# Minibinder variants against a DUF2442 domain-containing protein

The starting design is a 90-residue minibinder that lays two helices across a loop-rich surface of its target, a DUF2442 domain-containing protein from Bacteroidota.

Target sequence: MNLSIVSAKYVAPLKVELHFNDDTVKTIDVGTFIRNHPHPQYNSYLNESKFKKFKIEFGNIVWGKNWDLIFPIDKLYAGVCC

Starting design: QEYNYRIEIEPSKSPHFHFAIELGESANNALEKLNPDENGKAAVTVKDAIKALRRLAEAIEKNIKKFEPEDQKLLKKIKDQLLEVAAELQ

Backbone model:
């Protein structure tokens, strides 16, 4: 299946709801990912103002001008970050 | 069926190597989208795939110094593959 995320919204602290092109909806807990994988690359996204600035690019959700945070879409479809 | 490129992600013992795994797997998902699905449609054009591969390589380059030297070596291997595949698709 050629999965694509068509939209995303902030729904709770460090969580986003993803709407896929097959109308599947999944809520992703990014906060747990960052806490389990602490790193200077990810840690600033614990700040909710920065976390909320995600975008959809090439059918996937990304954070940062340089895609500091990005996850494989098949994992997101399964409801997890990794 | 025409595109058989795959980014190889070498295992690492580093607890901070997840960035490389996420980028490499994201690249492979984009490359898979070049091939037509059961309805004969590819979800991504070659030009869009090249852009995605180059964006992922740029993400590695901009963040590589945040990682330990051992991880930088593995990230460079992924970056080099991304750029090589982008060039071959060109």
């Amino acid at each position: 299946m050629n999965l694509s995320i068509v939209s995303a919204k902030y729904v709770a602290p460090l969580k986003v709801e993803l709407h896929f092109n097959d109308d599947t909806v999944k809520t992703i807990d990014v906060g747990t990912f960052i806490r389990n994988h602490p790193h200077p690359q990810y840690n600033s996204y614990l700040n909710e103002s920065k976390f909320k600035k995600f975008k959809i690019e090439f059918g996937n959700i990304v954070w940062g001008k340089n895609w500091d945070l990005i996850f494989p879409i098949d994992k997101l479809y399964a409801g997890v970050c990794c | 069926q025409e595109y058989n490129y795959r980014i190889e992600i070498e295992p690492s013992k580093s607890p901070h190597f997840h960035f490389a795994i996420e980028l490499g797997e994201s690249a492979n998902n984009a490359l898979e989208k070049l091939n037509p699905d059961e309805n004969g449609k590819a979800a991504v054009t070659v030009k869009d795939a090249i852009k995605a591969l180059r964006r992922l390589a740029e993400a590695i380059e901009k963040n590589i110094k945040k990682f330990e030297p051992e991880d930088q070596k593995l990230l460079k291997k992924i970056k080099d593959q991304l750029l090589e595949v982008a060039a071959e698709l060109q």

The binder's first helix runs from target His37 and Tyr42, past Ile70 to Pro72, to Asp74 and Leu3. Its second helix faces target Glu57, Phe58, Trp67, Asn66 and Gln41, while binder loop residues His16 and Phe67 both meet target His39. All structures and binding effects described here are computed by a model, not measured. Each mutant is built from, and compared with, the incumbent, the best design up to that point.

## Glu25Met + Lys33Tyr

Glu25Met + Lys33Tyr, both in the first helix, is predicted to be harmful. In the incumbent, Glu25 rests against target Pro72 and Lys33 hydrogen-bonds to the backbone of target Leu3. The mutant cannot be placed reliably, so its contacts are unknown and neither edit can be singled out. Both are dropped.

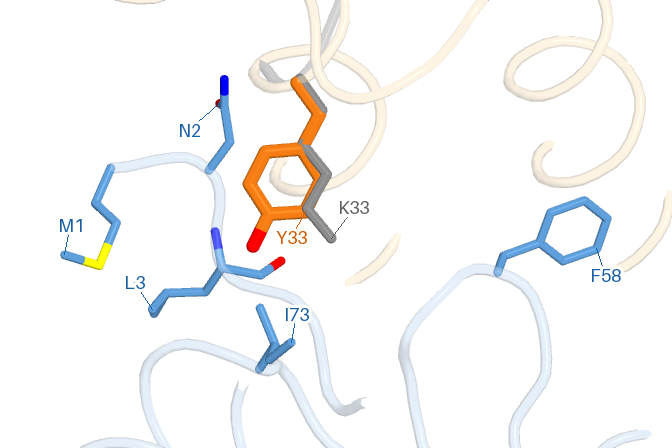
Lys33Tyr is laid onto the incumbent's pose, with the old side chain in gray, the new one in orange and target residues, including Asn2, Leu3 and Phe58, in blue. Only one of the repeated predictions is pictured each time, with dashes for its possible hydrogen bonds; the discussion ignores those that don't recur across predictions.

## His18Val + Phe19Thr + Lys66Arg

With His18Val + Phe19Thr + Lys66Arg, predicted affinity is lower, and the incumbent stays. Beforehand, first-helix His18 and Phe19 lie against target His37 and Tyr42 respectively, and second-helix Lys66 hydrogen-bonds to target Gln41. Replacing two rings with small branched side chains may weaken this patch, but the mutant's binding mode is uncertain.

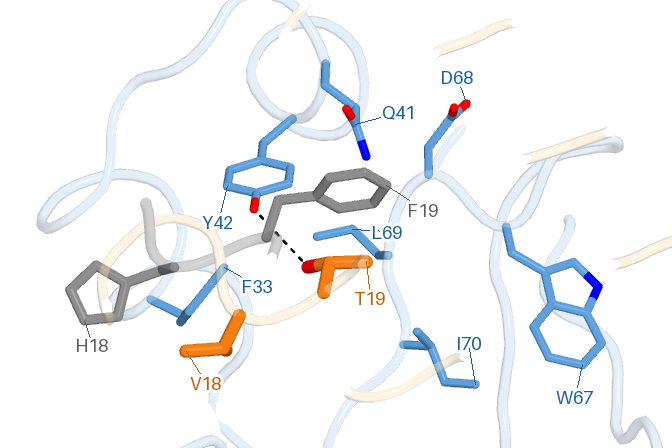
Phe19Thr and His18Val are shown near target Phe33, Gln41, Tyr42 and Ile70.

## Asn35His

Asn35His is predicted to be harmless but brings no gain and is not kept. Neither side chain at this loop position touches the target consistently. Contacts shift elsewhere, with binder Glu22 replacing Leu23 against target Ile70, for example, to no apparent net effect.

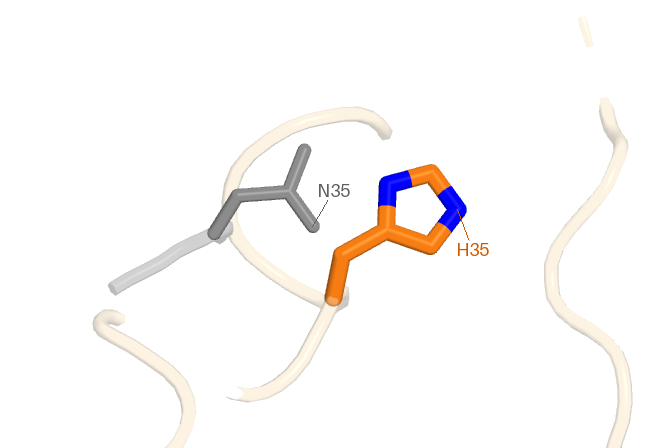
Asn35His is shown with no target residue close enough to draw.

## Phe67Tyr

Phe67Tyr outperforms the starting design in silico and becomes the incumbent. The ring, in the loop after the second helix, keeps its contact with target His39 and now also touches and hydrogen-bonds to target Gln41. Binder Asn63 loses its own hydrogen bond to that glutamine. Tyrosine probably suits this polar edge because it offers a hydroxyl as well as an aromatic face.

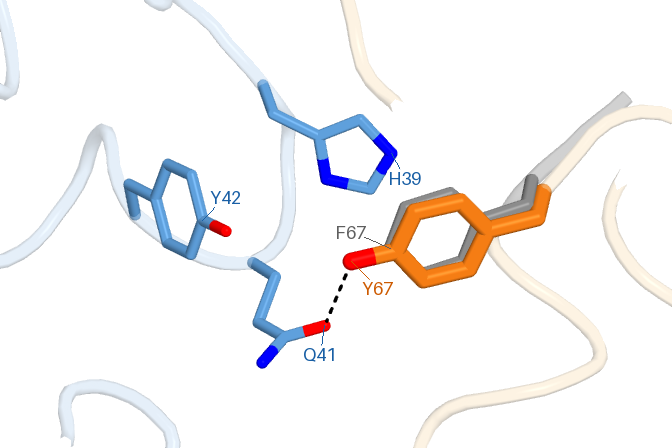
Phe67Tyr is shown with target His39, Gln41 and Tyr42.

## Arg55Tyr

Predicted affinity is far lower for Arg55Tyr, which is discarded. From the second helix, Arg55 forms a salt bridge with target Glu57, hydrogen-bonds to the backbone of target Lys65 and lies along target Trp67. The mutant has no dependable placement. A rigid ring may fit poorly where a flexible chain sat.

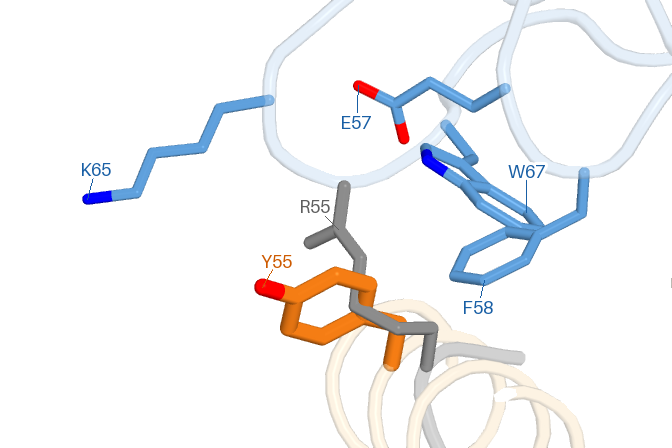
Arg55Tyr is shown with target Glu57, Phe58, Lys65 and Trp67.

## Ala30Tyr

Ala30Tyr is predicted to be helpful and is carried forward. Alanine at this first-helix position makes no lasting target contact, whereas tyrosine reaches target Phe58. Binder Leu56 also gains contact with target Ile70. The benefit plausibly comes from covering more of the target's hydrophobic surface.

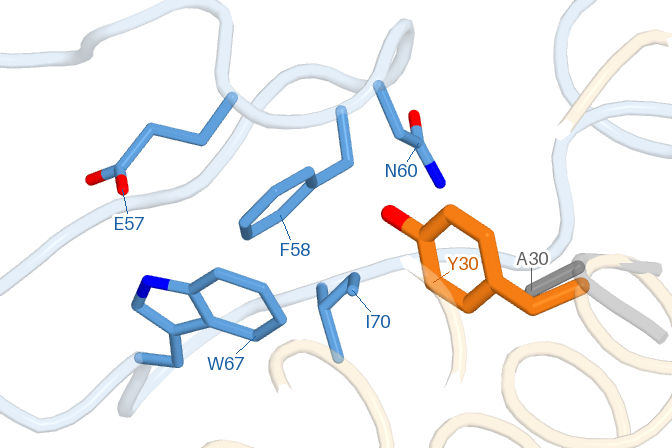
Ala30Tyr is shown near target Phe58, Asn60, Trp67 and Ile70.

## Phe19Ile + Ala52Phe

For Phe19Ile + Ala52Phe, predicted affinity is much higher, and both edits enter the incumbent. In the second helix, Ala52 only grazes target Phe58 and Trp67, while Phe52 sits against both. Ile19 keeps the contact with target Tyr42 but gives up that with Gln41. Binder Ser26 and Asn63 gain hydrogen bonds to the target backbone at Phe71 and Asn66 respectively. Filling space beside the target's aromatic rings is a likely explanation, although this mutant does not separate the two edits.

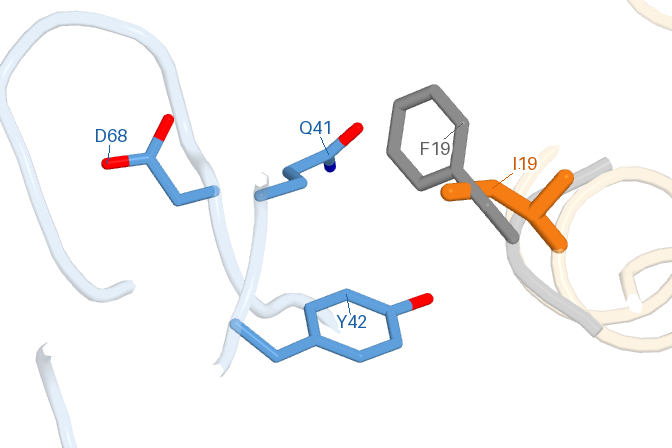
Phe19Ile is shown with target Gln41, Tyr42 and Asp68.

## Lys33Ala

Lys33Ala underperforms in silico, so lysine stays. Alanine touches target Asn2 but cannot replace the lysine's hydrogen bond to the backbone of target Leu3. New contacts from binder Glu38 to target Met1 and from binder Phe52 to target Ile70 do not compensate, suggesting that a long hydrogen-bond donor is useful here.

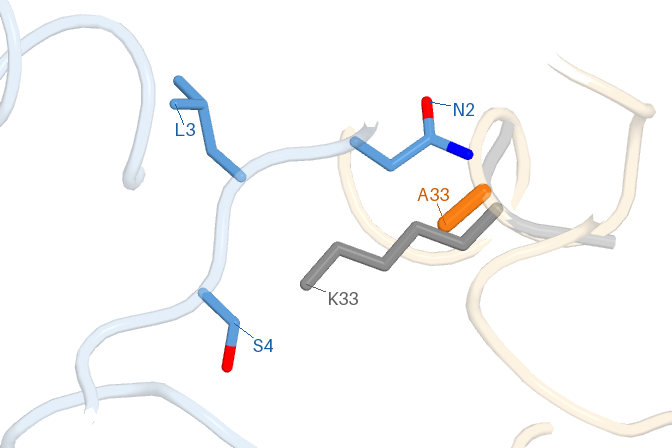
Lys33Ala is shown with target Asn2, Leu3 and Ser4.

## Glu25Val

Glu25Val is predicted to be harmful and is set aside. Valine still touches target Pro72 and removes a negative charge close to target Asp74, but it forfeits the salt bridge with target Lys75. The hydrogen bond from binder Ser26 to target Phe71 also disappears. The lost polar contacts may explain the result, as may valine's low helix propensity.

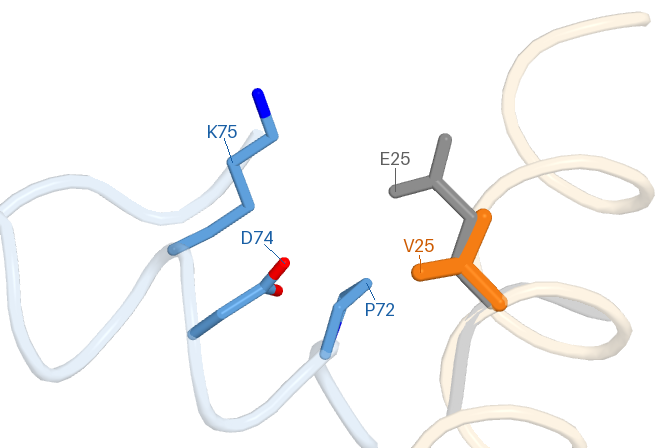
Glu25Val is shown with target Pro72, Asp74 and Lys75.

## His18Phe

His18Phe underperforms by a wide margin in silico and is not adopted. His18 nestles among target Phe33, His37 and Tyr42, whereas the mutant finds no well-defined position on the target. Phenylalanine is also aromatic, so the site probably depends on histidine's smaller size or its polar ring nitrogens.

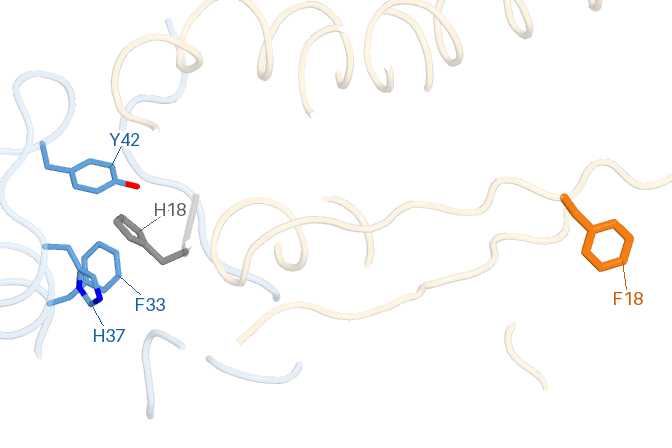
His18Phe is laid onto the incumbent's pose beside target Phe33, His37 and Tyr42.

## Tyr30Ala + Arg55Asn + Asn63Phe

Tyr30Ala + Arg55Asn + Asn63Phe is predicted to be very harmful, and the incumbent stands. Before the edits, Tyr30 and Arg55 both touch target Phe58, and second-helix Asn63 hydrogen-bonds to target Asp68 and the backbone of Asn66. The mutant's contacts cannot be assigned. It reverses a favorable edit at position 30, but the share of each change in the loss is unknown.

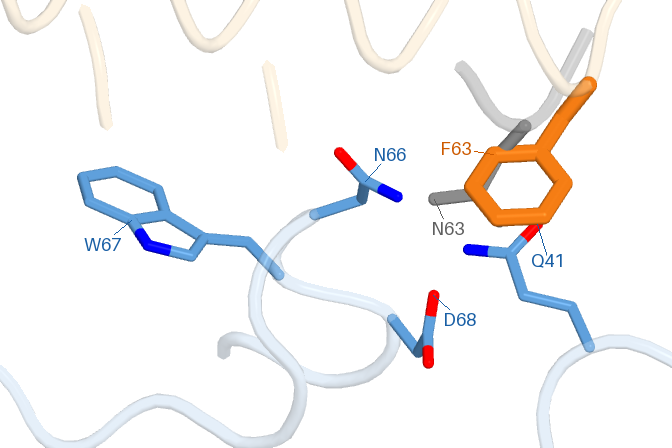
Asn63Phe is shown with target Gln41, Asn66, Trp67 and Asp68.

## Ile19Phe + Glu22Asn + Leu23Ile

Predicted affinity is higher with Ile19Phe + Glu22Asn + Leu23Ile, making this first-helix mutant the incumbent. The restored Phe19 touches target Gln41 instead of Tyr42. Asn22 keeps target Pro72 but loses the glutamate's contacts with target Phe33, Tyr42 and Phe71. Ile23, like leucine, only brushes target Ile70. These local changes do not explain the gain. It may arise on the second helix, where Asp48 meets target Phe58, Phe52 reaches target Ile70 and Arg55 regains its salt bridge with target Glu57.

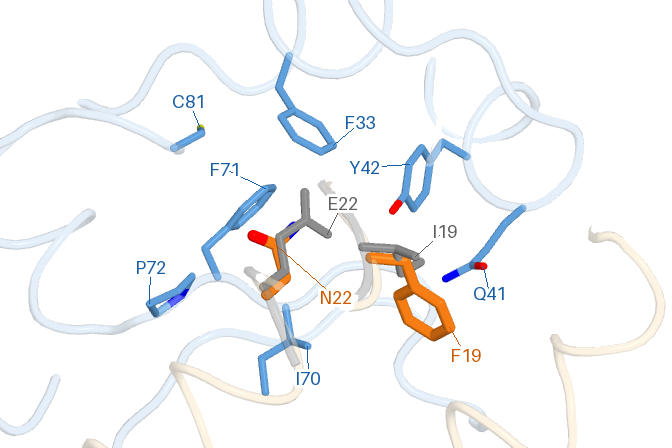
Glu22Asn and Ile19Phe are shown near target Gln41, Tyr42, Phe71 and Pro72.

## Glu25Gln + Lys66Tyr

Glu25Gln + Lys66Tyr leaves predicted affinity about the same and is not retained. Gln25 stays on target Pro72 and exchanges the salt bridge with target Lys75 for a hydrogen bond to Asp74, possibly an even trade given the relief of charge repulsion. Tyr66 keeps the backbone hydrogen bond to target His39 and leans on His39 and Pro40 rather than Pro40 and Gln41.

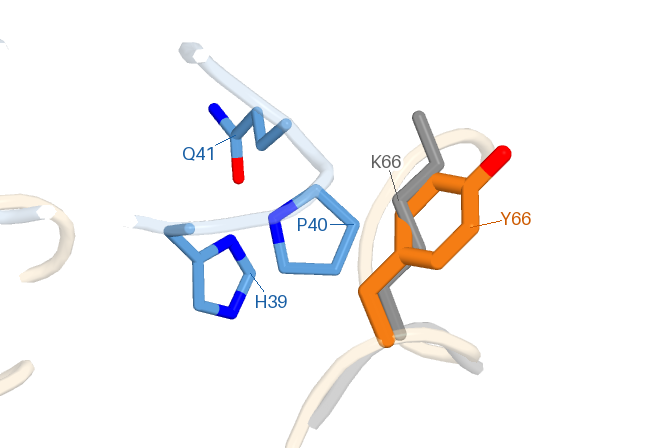
Lys66Tyr is shown with target His39, Pro40 and Gln41.

## Ala43Leu

Ala43Leu is predicted to be neutral, leaving the incumbent in place. Both side chains touch target Asn2 from a binder loop, and binder Lys33 now touches it too. Extra hydrophobic bulk seems to offer little beside this polar residue.

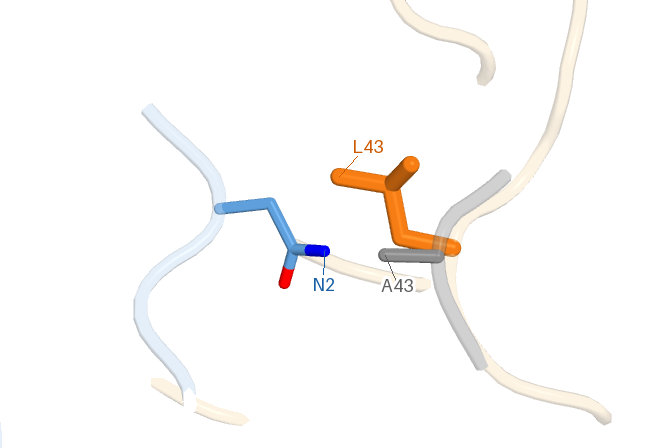
Ala43Leu is shown with target Asn2.

## Tyr30Ile + Tyr67Phe

Tyr30Ile + Tyr67Phe underperforms in silico, and both tyrosines remain. Ile30 fails to hold the contact with target Phe58. Phe67 still meets target His39 and Gln41 but lacks the hydroxyl for a hydrogen bond to the latter. Other losses include the salt bridge from binder Glu25 to target Lys75. The result agrees with the earlier predicted benefit of each tyrosine alone.

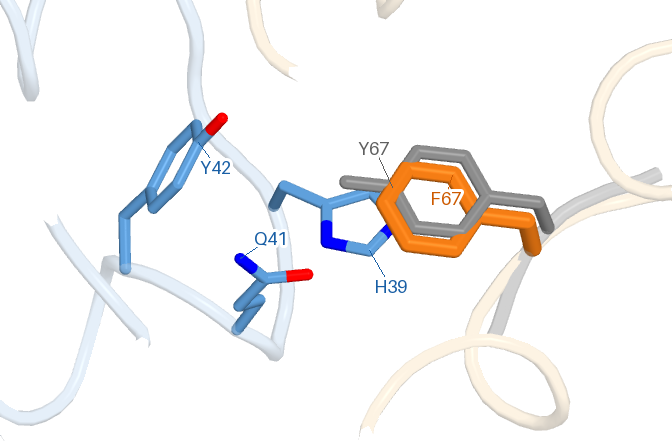
Tyr67Phe is shown with target His39, Gln41 and Tyr42.

## Arg55Leu

Arg55Leu is predicted to be harmless, though it does not displace the incumbent. Leucine gives up the salt bridge with target Glu57 and the hydrogen bond to target Lys65, but lies against target Phe58 as well as Trp67. The charge therefore appears dispensable when an aliphatic chain covers these rings, and the earlier tyrosine result may reflect shape.

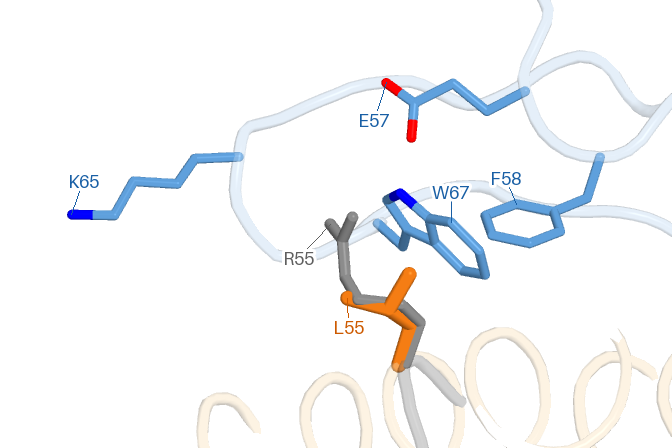
Arg55Leu is shown with target Glu57, Phe58, Lys65 and Trp67.

## Phe52Met

Phe52Met roughly matches the incumbent in silico, and phenylalanine is kept. Methionine still covers target Phe58 and Trp67, although both it and binder Leu56 lose touch with target Ile70. Hydrophobic bulk seems to matter more here than aromaticity.

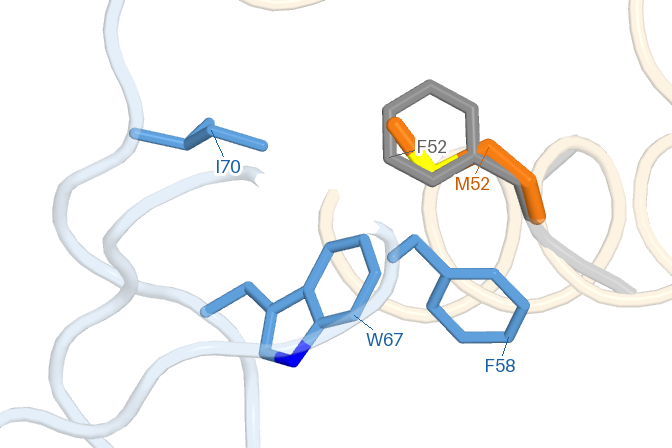
Phe52Met is shown with target Phe58, Trp67 and Ile70.

## Ala43His + Asn63Ser

With Ala43His + Asn63Ser, predicted affinity is far lower, and both edits are dropped. In the incumbent, Ala43 touches target Asn2, while Asn63 rests on target Gln41 and hydrogen-bonds to target Asp68. Serine may be too short to do the same, but the modelled complex is unreliable and histidine could also be responsible.

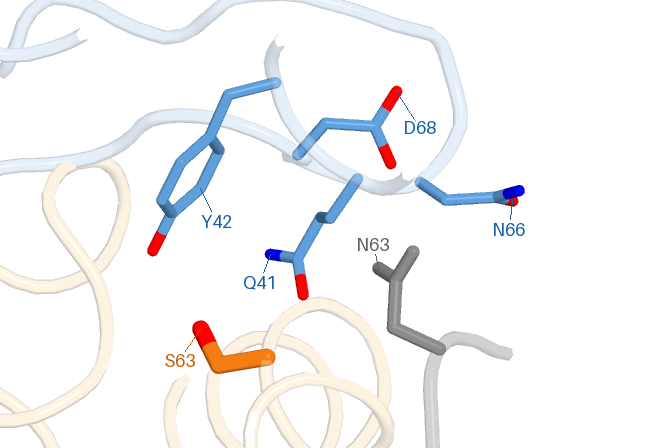
Asn63Ser is laid onto the incumbent's pose beside target Gln41, Tyr42, Asn66 and Asp68.

## Lys66Arg

Predicted affinity is essentially unchanged by Lys66Arg, so the incumbent stays. Arginine preserves the backbone hydrogen bond to target His39 and the contact with Pro40, losing that with Gln41. This tolerance suggests that the loss with His18Val + Phe19Thr + Lys66Arg stems from its first-helix edits, although the background differs.

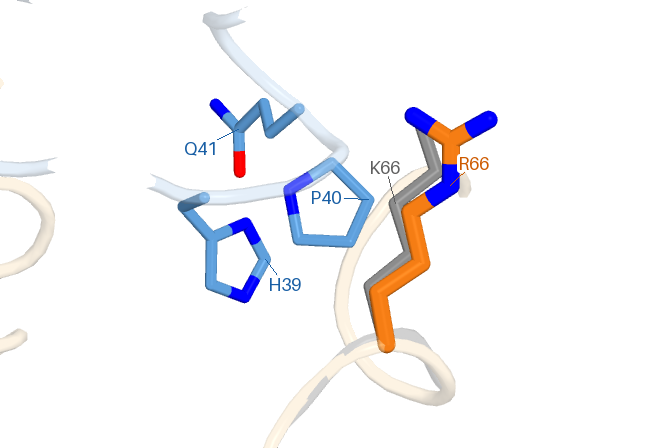
Lys66Arg is shown with target His39, Pro40 and Gln41.

## Glu22Asn + Leu23Ile + Ala30Tyr + Ala52Phe + Phe67Tyr

The best design overall differs from the start by these five edits, with position 19 back at phenylalanine. It far outperforms the starting design in silico, and its interface is predicted with confidence.

Final design: QEYNYRIEIEPSKSPHFHFAINIGESANNYLEKLNPDENGKAAVTVKDAIKFLRRLAEAIEKNIKKYEPEDQKLLKKIKDQLLEVAAELQ

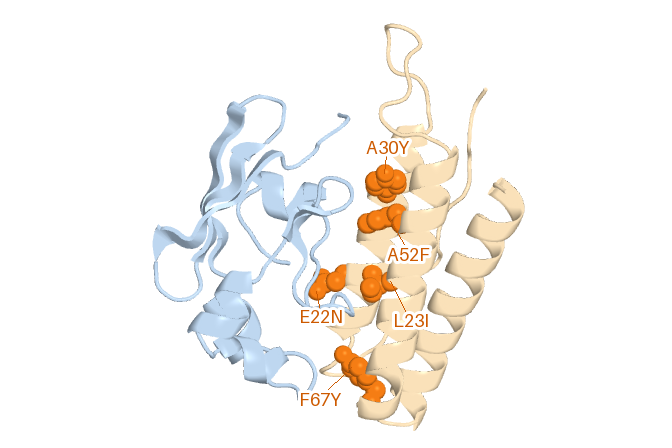
The final complex is shown with the target in pale blue, the binder in pale orange and the side chains that differ from the start as orange spheres.

The predictions favor a binder that covers the hydrophobic patch of target Phe58, Trp67 and Ile70. On the binder, that means tyrosine at 30, a large hydrophobic residue such as phenylalanine or methionine at 52, and arginine or leucine at 55. Around the patch, they favor side chains that can hydrogen-bond: His18 beside target His37 and Tyr42, Tyr67 at target Gln41, Lys33 at the backbone of target Leu3, and glutamate or perhaps glutamine at 25 near target Asp74 and Lys75. Binder Asn63, facing target Asp68, also appears worth keeping, as do Asn22 and Ile23, but their support comes only from combined edits.

Binder positions 35 and 66 tolerate the substitutions tried, and 43 accepts leucine, all without predicted gain. The predictions argue against phenylalanine at 18, tyrosine at 55, valine at 25 and alanine at 33. Added rings are favored where they reach uncovered hydrophobic surface, and disfavored where they replace the well-placed His18 or Arg55.